# Side-chain swaps in a minibinder against a Terasakiella VOC family protein

The target was a VOC family protein from Terasakiella sp., possibly a single domain of it. Its binding site consisted mainly of strands rich in aromatic residues, together with neighbouring loops and several charged side chains.

Target sequence: MDANVLGSFYWNELRVRNIEETKTFYHKLLGWQYEALTMEEGDTPYFLCKTGGQVVAGMFEMNEQKGFTSDIPPHWLGYIQVANVDACLKIAKSEKSEIYFGPFDIPEVGRIAVLQDKGGAPIGIITPCR

The binder was a 70-residue, three-helix minibinder whose third helix supplied most of the interface.

Starting sequence: QKRREAQYEYALRILKAAYGGSEDFEKLKKQMADFFEEKDDDGDDDKYYYYFVSSLLSAYALRDFLLKER

In silico complex, binder last:
Amino acid sequence: MDANVLGSFYWNELRVRNIEETKTFYHKLLGWQYEALTMEEGDTPYFLCKTGGQVVAGMFEMNEQKGFTSDIPPHWLGYIQVANVDACLKIAKSEKSEIYFGPFDIPEVGRIAVLQDKGGAPIGIITPCR
Amino acid sequence: QKRREAQYEYALRILKAAYGGSEDFEKLKKQMADFFEEKDDDGDDDKYYYYFVSSLLSAYALRDFLLKER
């Protein structure tokens, strides 16, 4: 990720119900290749999606073993980089936007939150660690 | 309930894989426990737990990737 432009996407991620079918689709559509990140044996991997040798997105399977119910359809979630997550959350609260969680600090990654915009779309925001 | 417990246990496994054995783990574990306790009472809109747990997964995958790039 080379964008240090505030207000731009920092990380994009696809959440799906059938990981192997989706991997095949994007391989055929875009030529994506995948690197599996396995946090613990027995879990379905988090996949890094690659094009031209560069990581461009993440992808993982929503399943009941992770506690993710079938009520949530497959979707993208972007994380927009911002100067100060707390300042953004104050604005979101004044706009009466729904905040799903945050602020939350993740060592070596940054400070994150996820909220819903006024049209109902979920979006992540992040102040990355330097 | 049973769904919430599965989400909690999965989140705990993520934290342990990334930060196990460090003081960061104990702090993050407490923050996670506080989040689950806070949300216990509101008719349990599954979206709050989903976005929290799934975003922890995303963040720790990013962490793993970023550390390997160093």
């Amino acid at each position: 990720m080379d964008a240090n432009v505030l207000g731009s996407f920092y990380w994009n991620e696809l959440r799906v119900r059938n990981i192997e079918e989706t991997k095949t689709f994007y391989h055929k559509l875009l030529g994506w290749q995948y690197e599996a990140l396995t946090m613990e044996e027995g879990d379905t991997p988090y996949f890094l999606c690659k094009t031209g040798g560069q990581v461009v997105a993440g992808m993982f399977e929503m399943n009941e073993q992770k506690g993710f119910t079938s009520d949530i359809p497959p979707h993208w979630l972007g994380y927009i980089q911002v100067a100060n997550v707390d300042a953004c959350l104050k604005i979101a609260k004044s706009e009466k936007s729904e905040i799903y969680f945050g602020p939350f600090d993740i060592p070596e990654v940054g400070r994150i939150a996820v909220l819903q915009d006024k049209g109902g779309a979920p979006i992540g925001i992040i102040t990355p660690c330097r | 309930q049973k769904r919430r417990e599965a989400q909690y246990e999965y989140a705990l496994r993520i934290l342990k894989a990334a930060y196990g054995g460090s003081e960061d783990f104990e702090k993050l574990k407490k923050q996670m426990a506080d989040f689950f306790e806070e949300k216990d009472d509101d008719g349990d809109d599954d979206k709050y737990y989903y976005y929290f747990v799934s975003s922890l997964l995303s963040a720790y995958a990013l962490r793993d990737f970023l550390l390997k790039e160093r």

All structures and binding outcomes were computed predictions from modelled interfaces, not measurements. A script chose the swaps, and each candidate was built on and compared with the reference, the best design up to that point.

## K47E + F65L

The K47E + F65L candidate and the starting design were predicted to bind about equally well. In helix 3, Glu47 kept the lysine's contact with target Tyr100 and added a hydrogen bond to it. Leu65 touched target Trp11 as well as Val55. Gains and losses elsewhere may have balanced these additions, and the starting design remained the reference.

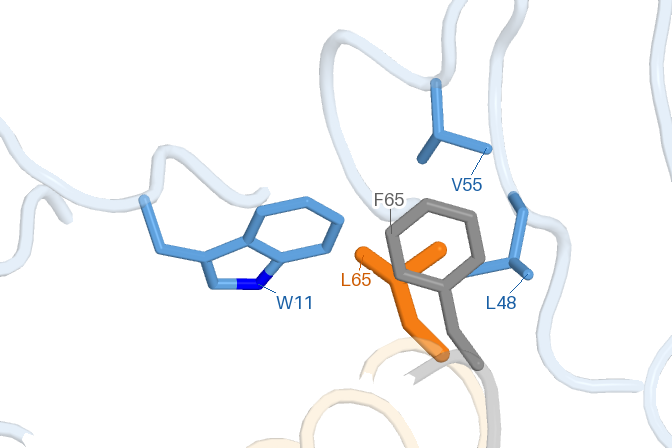
F65L is shown with the old side chain in gray, the new one in orange, and target Trp11, Leu48 and Val55 in blue. These views use one predicted model apiece and draw its polar contacts as dashes; the text goes by what most predictions agree on, which may be fewer bonds.

## R3S + L57I

With R3S + L57I applied, binding was expected to strengthen. In helix 1, Ser3 traded the arginine's contact with target Thr69 for a hydrogen bond to the Gly67 backbone. In helix 3, Ile57 retained target Tyr46 and Phe60 and also reached Lys66 and Phe68, suggesting that its branched shape suited this largely aromatic patch. Either swap could have been responsible, and both were carried forward.

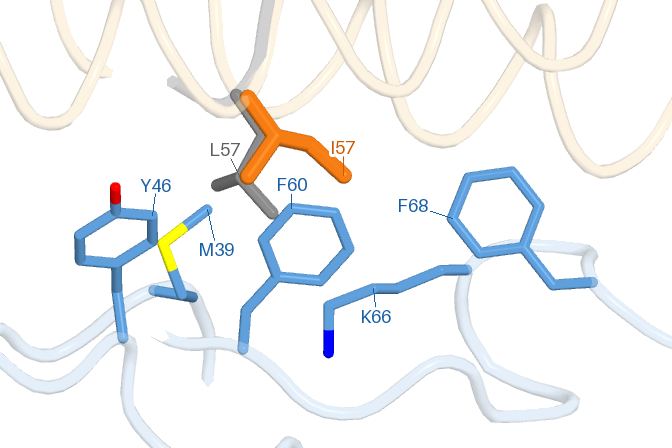
L57I is shown among target Met39, Tyr46, Phe60, Lys66 and Phe68.

## A6L + R63V

Carrying A6L + R63V, the binder was predicted to bind worse than the reference. Leu6 in helix 1 rested on target Gly67, which alanine had only grazed. In helix 3, Val63 kept target Val109 but lost the arginine's packing and salt bridge with Glu108. Losing that charge pair plausibly outweighed the new contact, and neither swap was kept.

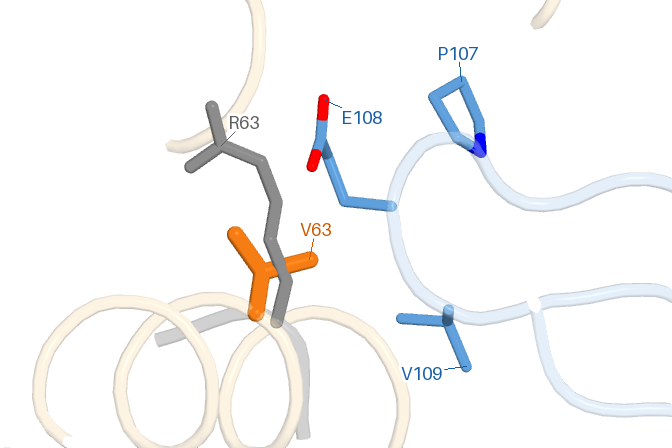
R63V is shown beside target Pro107, Glu108 and Val109.

## L56K + I57N

The L56K + I57N candidate lost much of its predicted affinity and was discarded. In helix 3, Leu56 had lain against target Phe104, and Ile57 against Tyr46, Phe60, Lys66 and Phe68. The candidate could not be placed reliably, so its contacts were unknown. Charged and polar groups were probably poor partners for these aromatic surfaces.

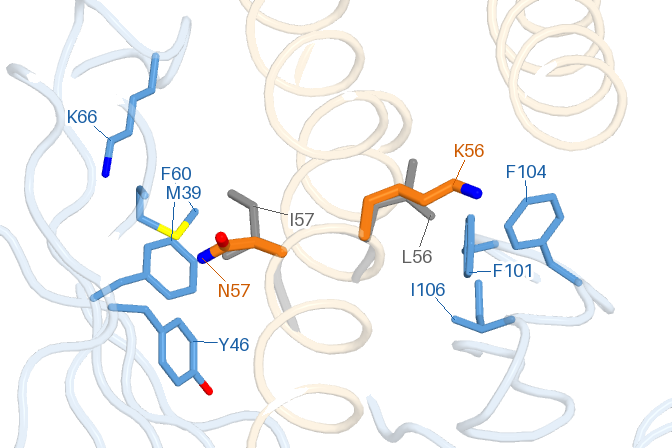
L56K + I57N is shown with target residues including Tyr46, Phe60, Phe101 and Phe104.

## K47T + Y60F

Per the model, K47T + Y60F probably lowered affinity. Thr47 still touched target Tyr100. Further along helix 3, removing the hydroxyl from binder Tyr60 moved the ring's contact from target Met39 to Ile106, and binder Ile14 also lost Met39. Poorer coverage of that methionine may have contributed, and the reference was retained.

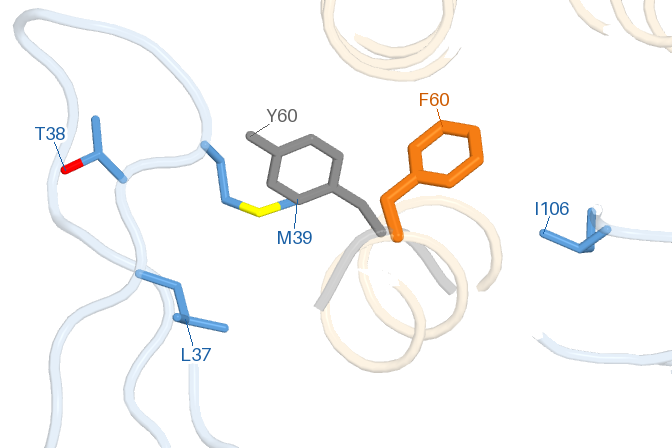
Y60F is shown with target Leu37, Thr38, Met39 and Ile106.

## Y19H + V53N

The model estimated that Y19H + V53N diminished binding. His19 in helix 1 stayed against target Pro107 but lacked the tyrosine's hydrogen bond to its backbone. Asn53 in helix 3 met target Phe68 as valine had, but brought a polar amide to the ring. Either change could have been costly, and both were dropped.

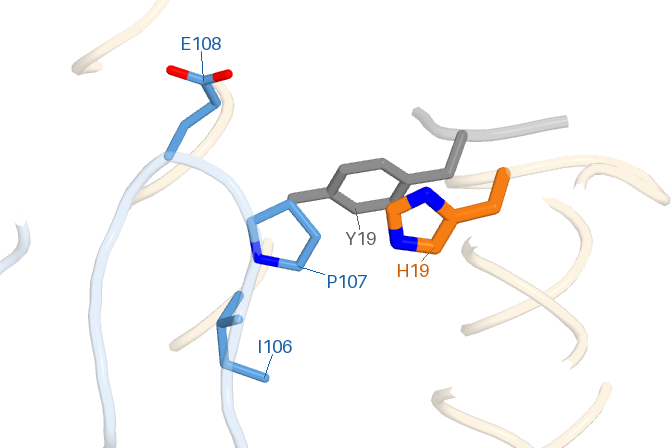
Y19H is shown next to target Ile106, Pro107 and Glu108.

## Y50W + R63N

Against the reference, the Y50W + R63N candidate was predicted to bind far more weakly. Tyr50 in helix 3 had hydrogen-bonded to target Arg15 and His75 while nestling among Met62, Phe68 and Ile72. No dependable structure emerged, but tryptophan's extra bulk and missing hydroxyl may have disrupted that fit. Neutral Asn63 also could not replace the salt bridge to target Glu108. The pair was discarded.

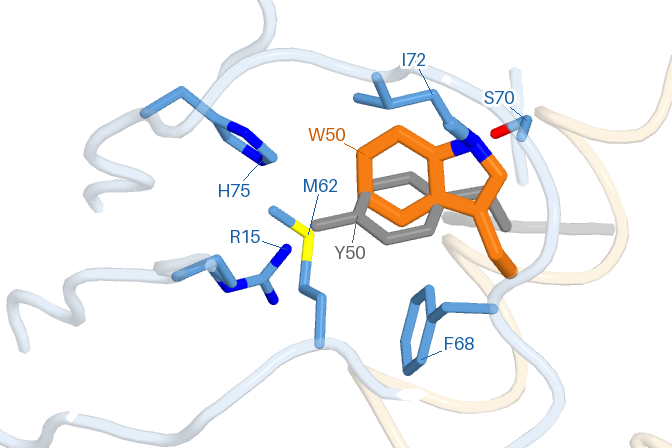
Y50W is shown with target residues including Arg15, Met62, Phe68, Ile72 and His75.

## S55A + F65L

When S55A + F65L was applied, modelled binding strengthened. Ala55 in helix 3 gave up the serine's hydrogen bond to target Tyr79 but stayed against Phe101. Leu65 kept target Trp11 and Val55 and added Met1, which binder Leu66 also reached.

Better nonpolar packing was a plausible cause. F65L had earlier brought no net gain, but with a different partner and reference, so neither swap could be credited alone. Both entered the reference.

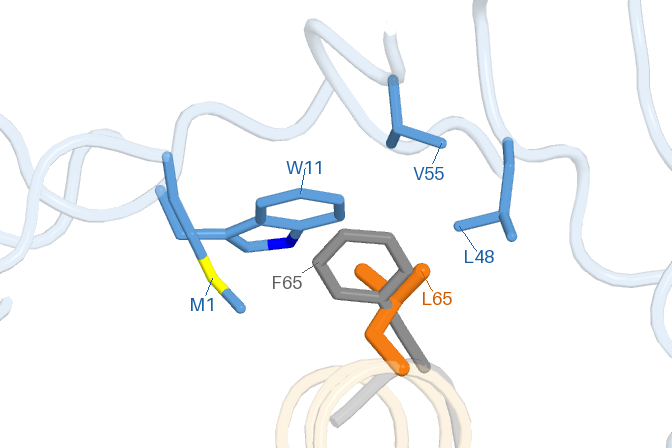
F65L is shown among target Met1, Trp11, Leu48 and Val55.

## F52I + A59L

With F52I + A59L, the binder was computed to bind less well than the reference. In helix 3, Ile52 held target Phe101 but lost Phe104, both of which the phenylalanine had touched. Leu59 extended beyond alanine's partner, target Ile106, to Val109 and Ile112. The lost aromatic contact or crowding at position 59 may have outweighed this reach, and neither swap was kept.

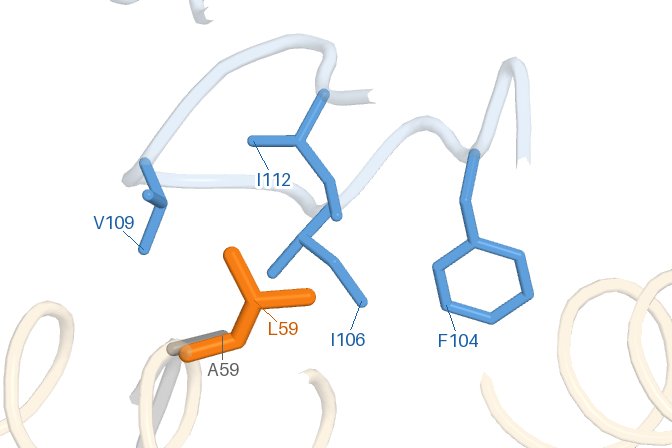
A59L is shown with target Phe104, Ile106, Val109 and Ile112.

## A55V + I57V

The A55V + I57V candidate lost predicted affinity and was set aside. Val55 touched target Phe101 just as alanine had, finding no new partner for its added bulk. Val57, a carbon smaller than isoleucine, kept target Tyr46, Phe60 and Lys66 but lost Met39 and Phe68, which suggested that it underfilled this patch.

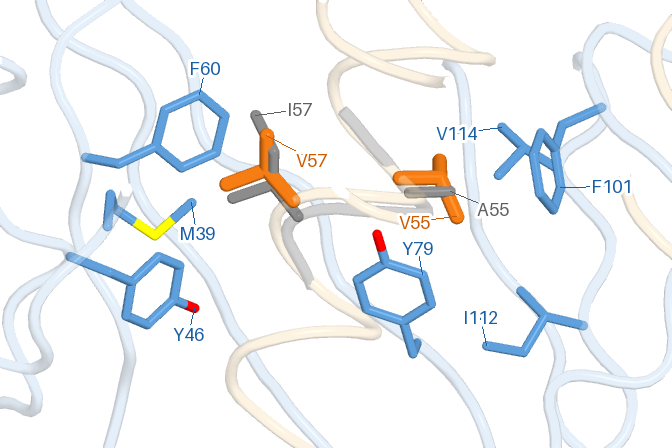
A55V + I57V is shown with target residues including Met39, Tyr46, Phe60 and Phe101.

## A61S + D64N

According to the model, A61S + D64N probably reduced affinity. Both helix 3 positions kept their partners, with Ser61 on target Tyr46 and Asn64 on target Leu37. Changes elsewhere were mixed, so the contacts did not explain the result. The reference stood.

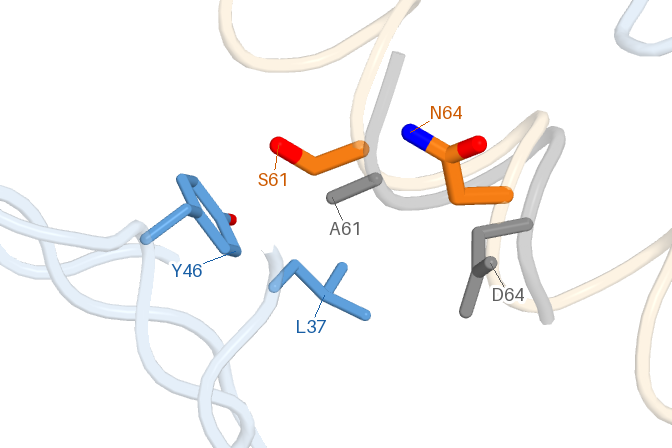
A61S + D64N is shown beside target Leu37 and Tyr46.

## Q31W + S58K

The model estimated that Q31W + S58K greatly diminished binding. Gln31 in helix 2 had touched target Phe104, while Ser58 in helix 3 had hydrogen-bonded to target Glu13 and Tyr79. The new complex was too uncertain to interpret. A long, positive lysine may have fitted poorly in the serine's place near target Arg15, although the bulky tryptophan could also have interfered. Both swaps were dropped.

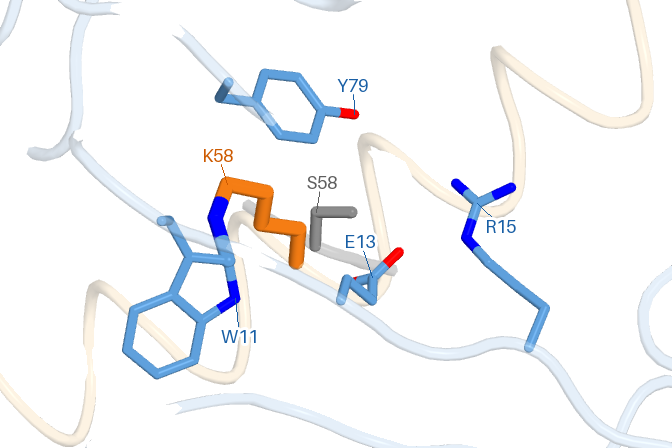
S58K is shown among target Trp11, Glu13, Arg15 and Tyr79.

## L28F + L67R

Compared with the reference, the L28F + L67R candidate was predicted to bind more weakly. Phe28 in helix 2 kept target Phe104 but exchanged Pro107 for Ile106. Near the end of helix 3, Arg67 formed a salt bridge with target Glu108, which leucine had only brushed, while binder Arg63 lost its own bridge to that residue. The charge pair had thus merely moved, and the candidate was not retained.

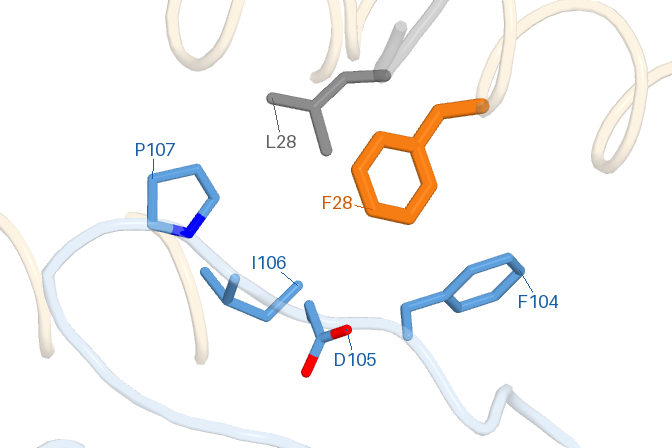
L28F is shown with target Phe104, Asp105, Ile106 and Pro107.

## Y51E + L67I

With Y51E + L67I applied, binding was expected to weaken sharply. Tyr51 in helix 3 had lain against target Tyr100, Val114 and Pro122. Glu51 lost Pro122 and formed a salt bridge with target Arg15, while neighbouring binder Tyr50 lost its hydrogen bond to Arg15 and its contact with Met62. Position 67 remained at the fringe of the interface, making Y51E the likelier cause. Neither swap was kept.

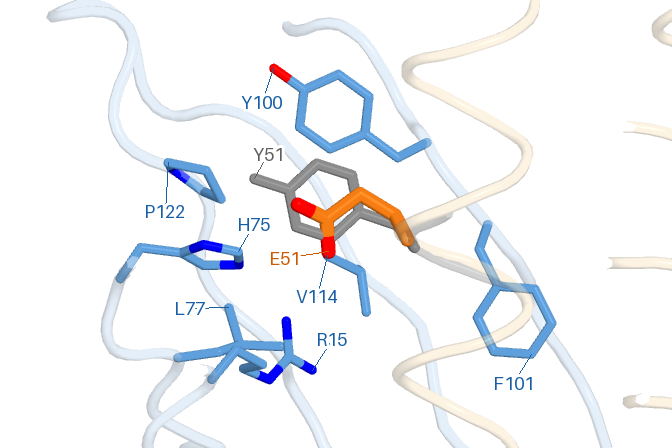
Y51E is shown with target residues including Arg15, Tyr100, Val114 and Pro122.

## Y10S + L62F

Carrying Y10S + L62F, the binder was predicted to bind far worse than the reference. In helix 1, binder Tyr10 had touched target Met39, Glu40 and Lys66 and hydrogen-bonded to Asp43. Serine offered only a hydrogen bond to the target's Lys66 backbone.

In helix 3, Phe62 kept target Trp11 and Val109 and gained Tyr79 and Ile126, but lost the target's own Tyr10. Lost coverage by helix 1 or crowding at position 62 could have explained the decline, and the pair was discarded.

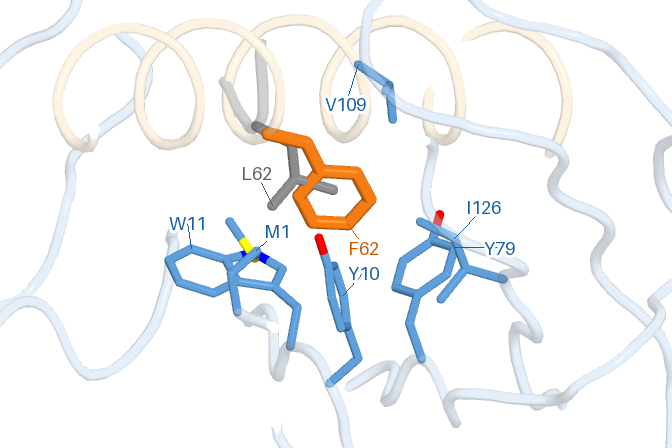
L62F is shown with target residues including Tyr10, Trp11, Tyr79, Val109 and Ile126.

## Q7L + K68R

The Q7L + K68R candidate gained predicted affinity. In helix 1, Leu7 stayed against target Gly67 and Phe68, and a backbone-to-backbone hydrogen bond with Lys66 replaced the glutamine's bond to Gly67. Binder Tyr10 gained contact with target Phe68 as binder Val53 lost it. At the end of helix 3, Arg68 preserved the lysine's salt bridge with target Glu35.

Leucine may have suited the target's Phe68 loop better, but the effects of the swaps were not separated. Both were carried forward.

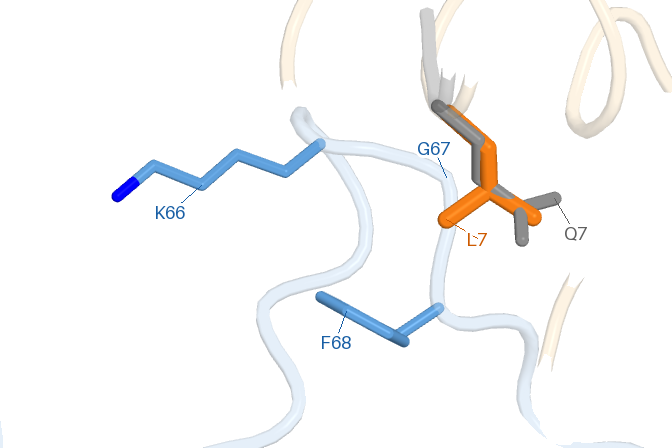
Q7L is shown against target Lys66, Gly67 and Phe68.

## L62F + R63V

Per the model, L62F + R63V probably lowered affinity by a wide margin. Phe62 kept target Trp11 and Val109 but again lost target Tyr10, and Val63 gave up the salt bridge to Glu108. Binder Ser58 also lost its hydrogen bonds to target Arg15 and Tyr79, suggesting a disturbance further along helix 3. The reference was unchanged.

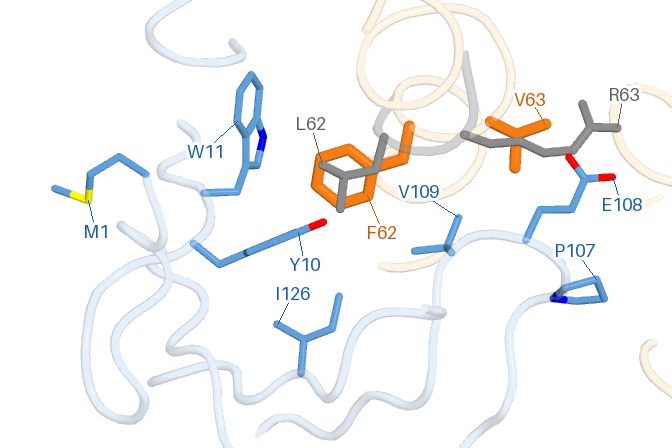
L62F + R63V is shown with target residues including Tyr10, Trp11, Glu108 and Val109.

## D42S + R63V

The model estimated that D42S + R63V weakened binding. Position 42, in a binder loop, had no lasting target contact before or after. Val63 only skimmed target Pro107, Glu108 and Val109, without the arginine's salt bridge, and binder Arg68 came near the like-charged target Lys50. Losing Arg63 was the likelier cause, though an indirect effect of the loop swap remained possible. Neither was kept.

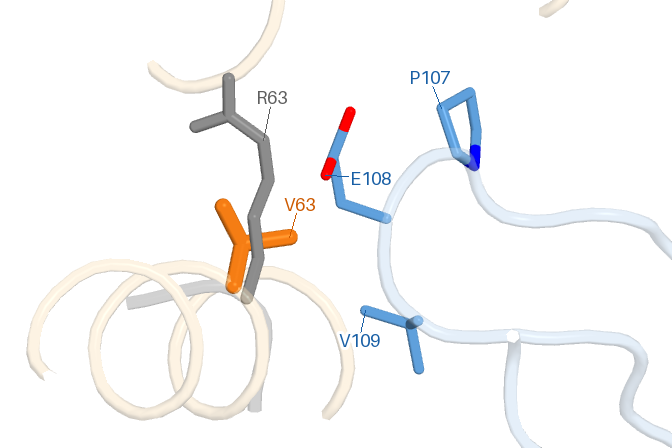
R63V is shown near target Pro107, Glu108 and Val109.

## Y60F + R63V

Relative to the reference, the Y60F + R63V candidate was predicted to bind far more weakly. Binder Phe60 this time kept target Met39 and added Thr38. Val63 again lost the bridge to target Glu108, and binder Ser58 lost its hydrogen bond to target Arg15. The decline exceeded that with D42S + R63V, hinting that the tyrosine hydroxyl mattered, although the contacts did not show why. The pair was dropped.

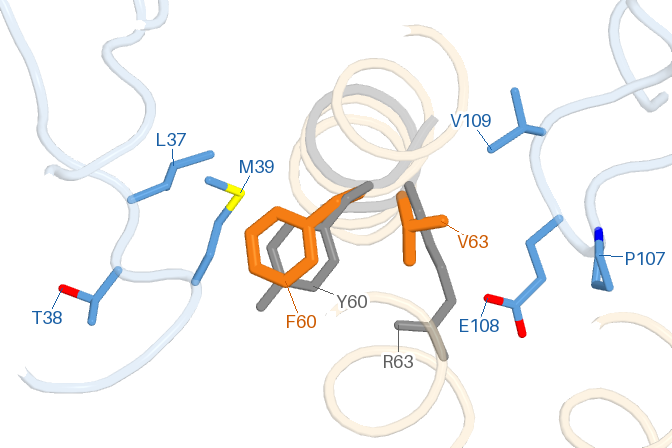
Y60F + R63V is shown with target residues including Thr38, Met39, Glu108 and Val109.

## The resulting design

The best design overall was the Q7L + K68R candidate, which carried R3S + Q7L + S55A + L57I + F65L + K68R relative to the start. It was predicted to bind far better than the starting design, and its interface was modelled with confidence.

Final sequence: QKSREALYEYALRILKAAYGGSEDFEKLKKQMADFFEEKDDDGDDDKYYYYFVSALISAYALRDLLLRER

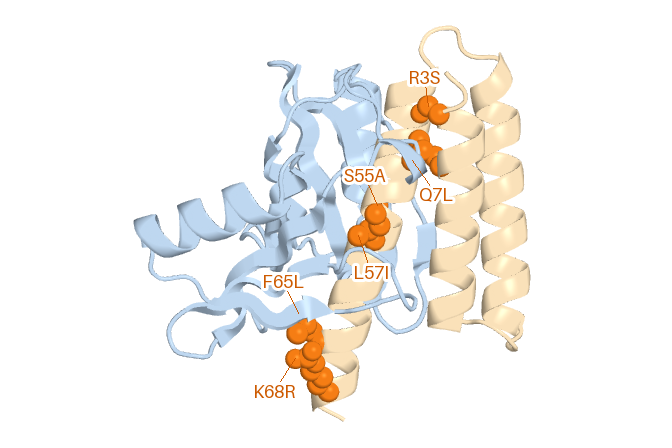
The whole final complex is shown with the target in pale blue, the binder in pale orange, and the side chains that differ from the start as orange spheres.

## What the predictions favored for this target

Because swaps came in pairs, preferences at single positions were inferences. Helix 3 carried the interface, and the predictions favored aromatic residues near its start: binder Tyr50 bonding to target Arg15 and His75, Tyr51 against target Tyr100, Val114 and Pro122, and Phe52 across target Phe101 and Phe104.

Further along, they favored small side chains, with alanine at binder positions 55, 59 and 61 and Ser58 bonding to target Glu13, Arg15 and Tyr79. Aliphatic residues suited the surrounding positions, notably Ile57 on target Tyr46, Phe60 and Phe68, and Leu62 and Leu65 around target Trp11. Binder Tyr60 was preferred over phenylalanine beside target Met39. Positive charges completed the helix, with Arg63 paired to target Glu108 and Arg68 to target Glu35.

In helix 1, the favored arrangement placed Ser3, Leu7 and Tyr10 along target Lys66 to Phe68, with binder Tyr19 bonding to the backbone of target Pro107.

The predictions disfavored candidates that removed Arg63, put polar or charged groups at binder positions 51, 53, 56 or 57, or enlarged positions 58, 59 or 62. New contacts or salt bridges often failed to compensate when established ones were displaced.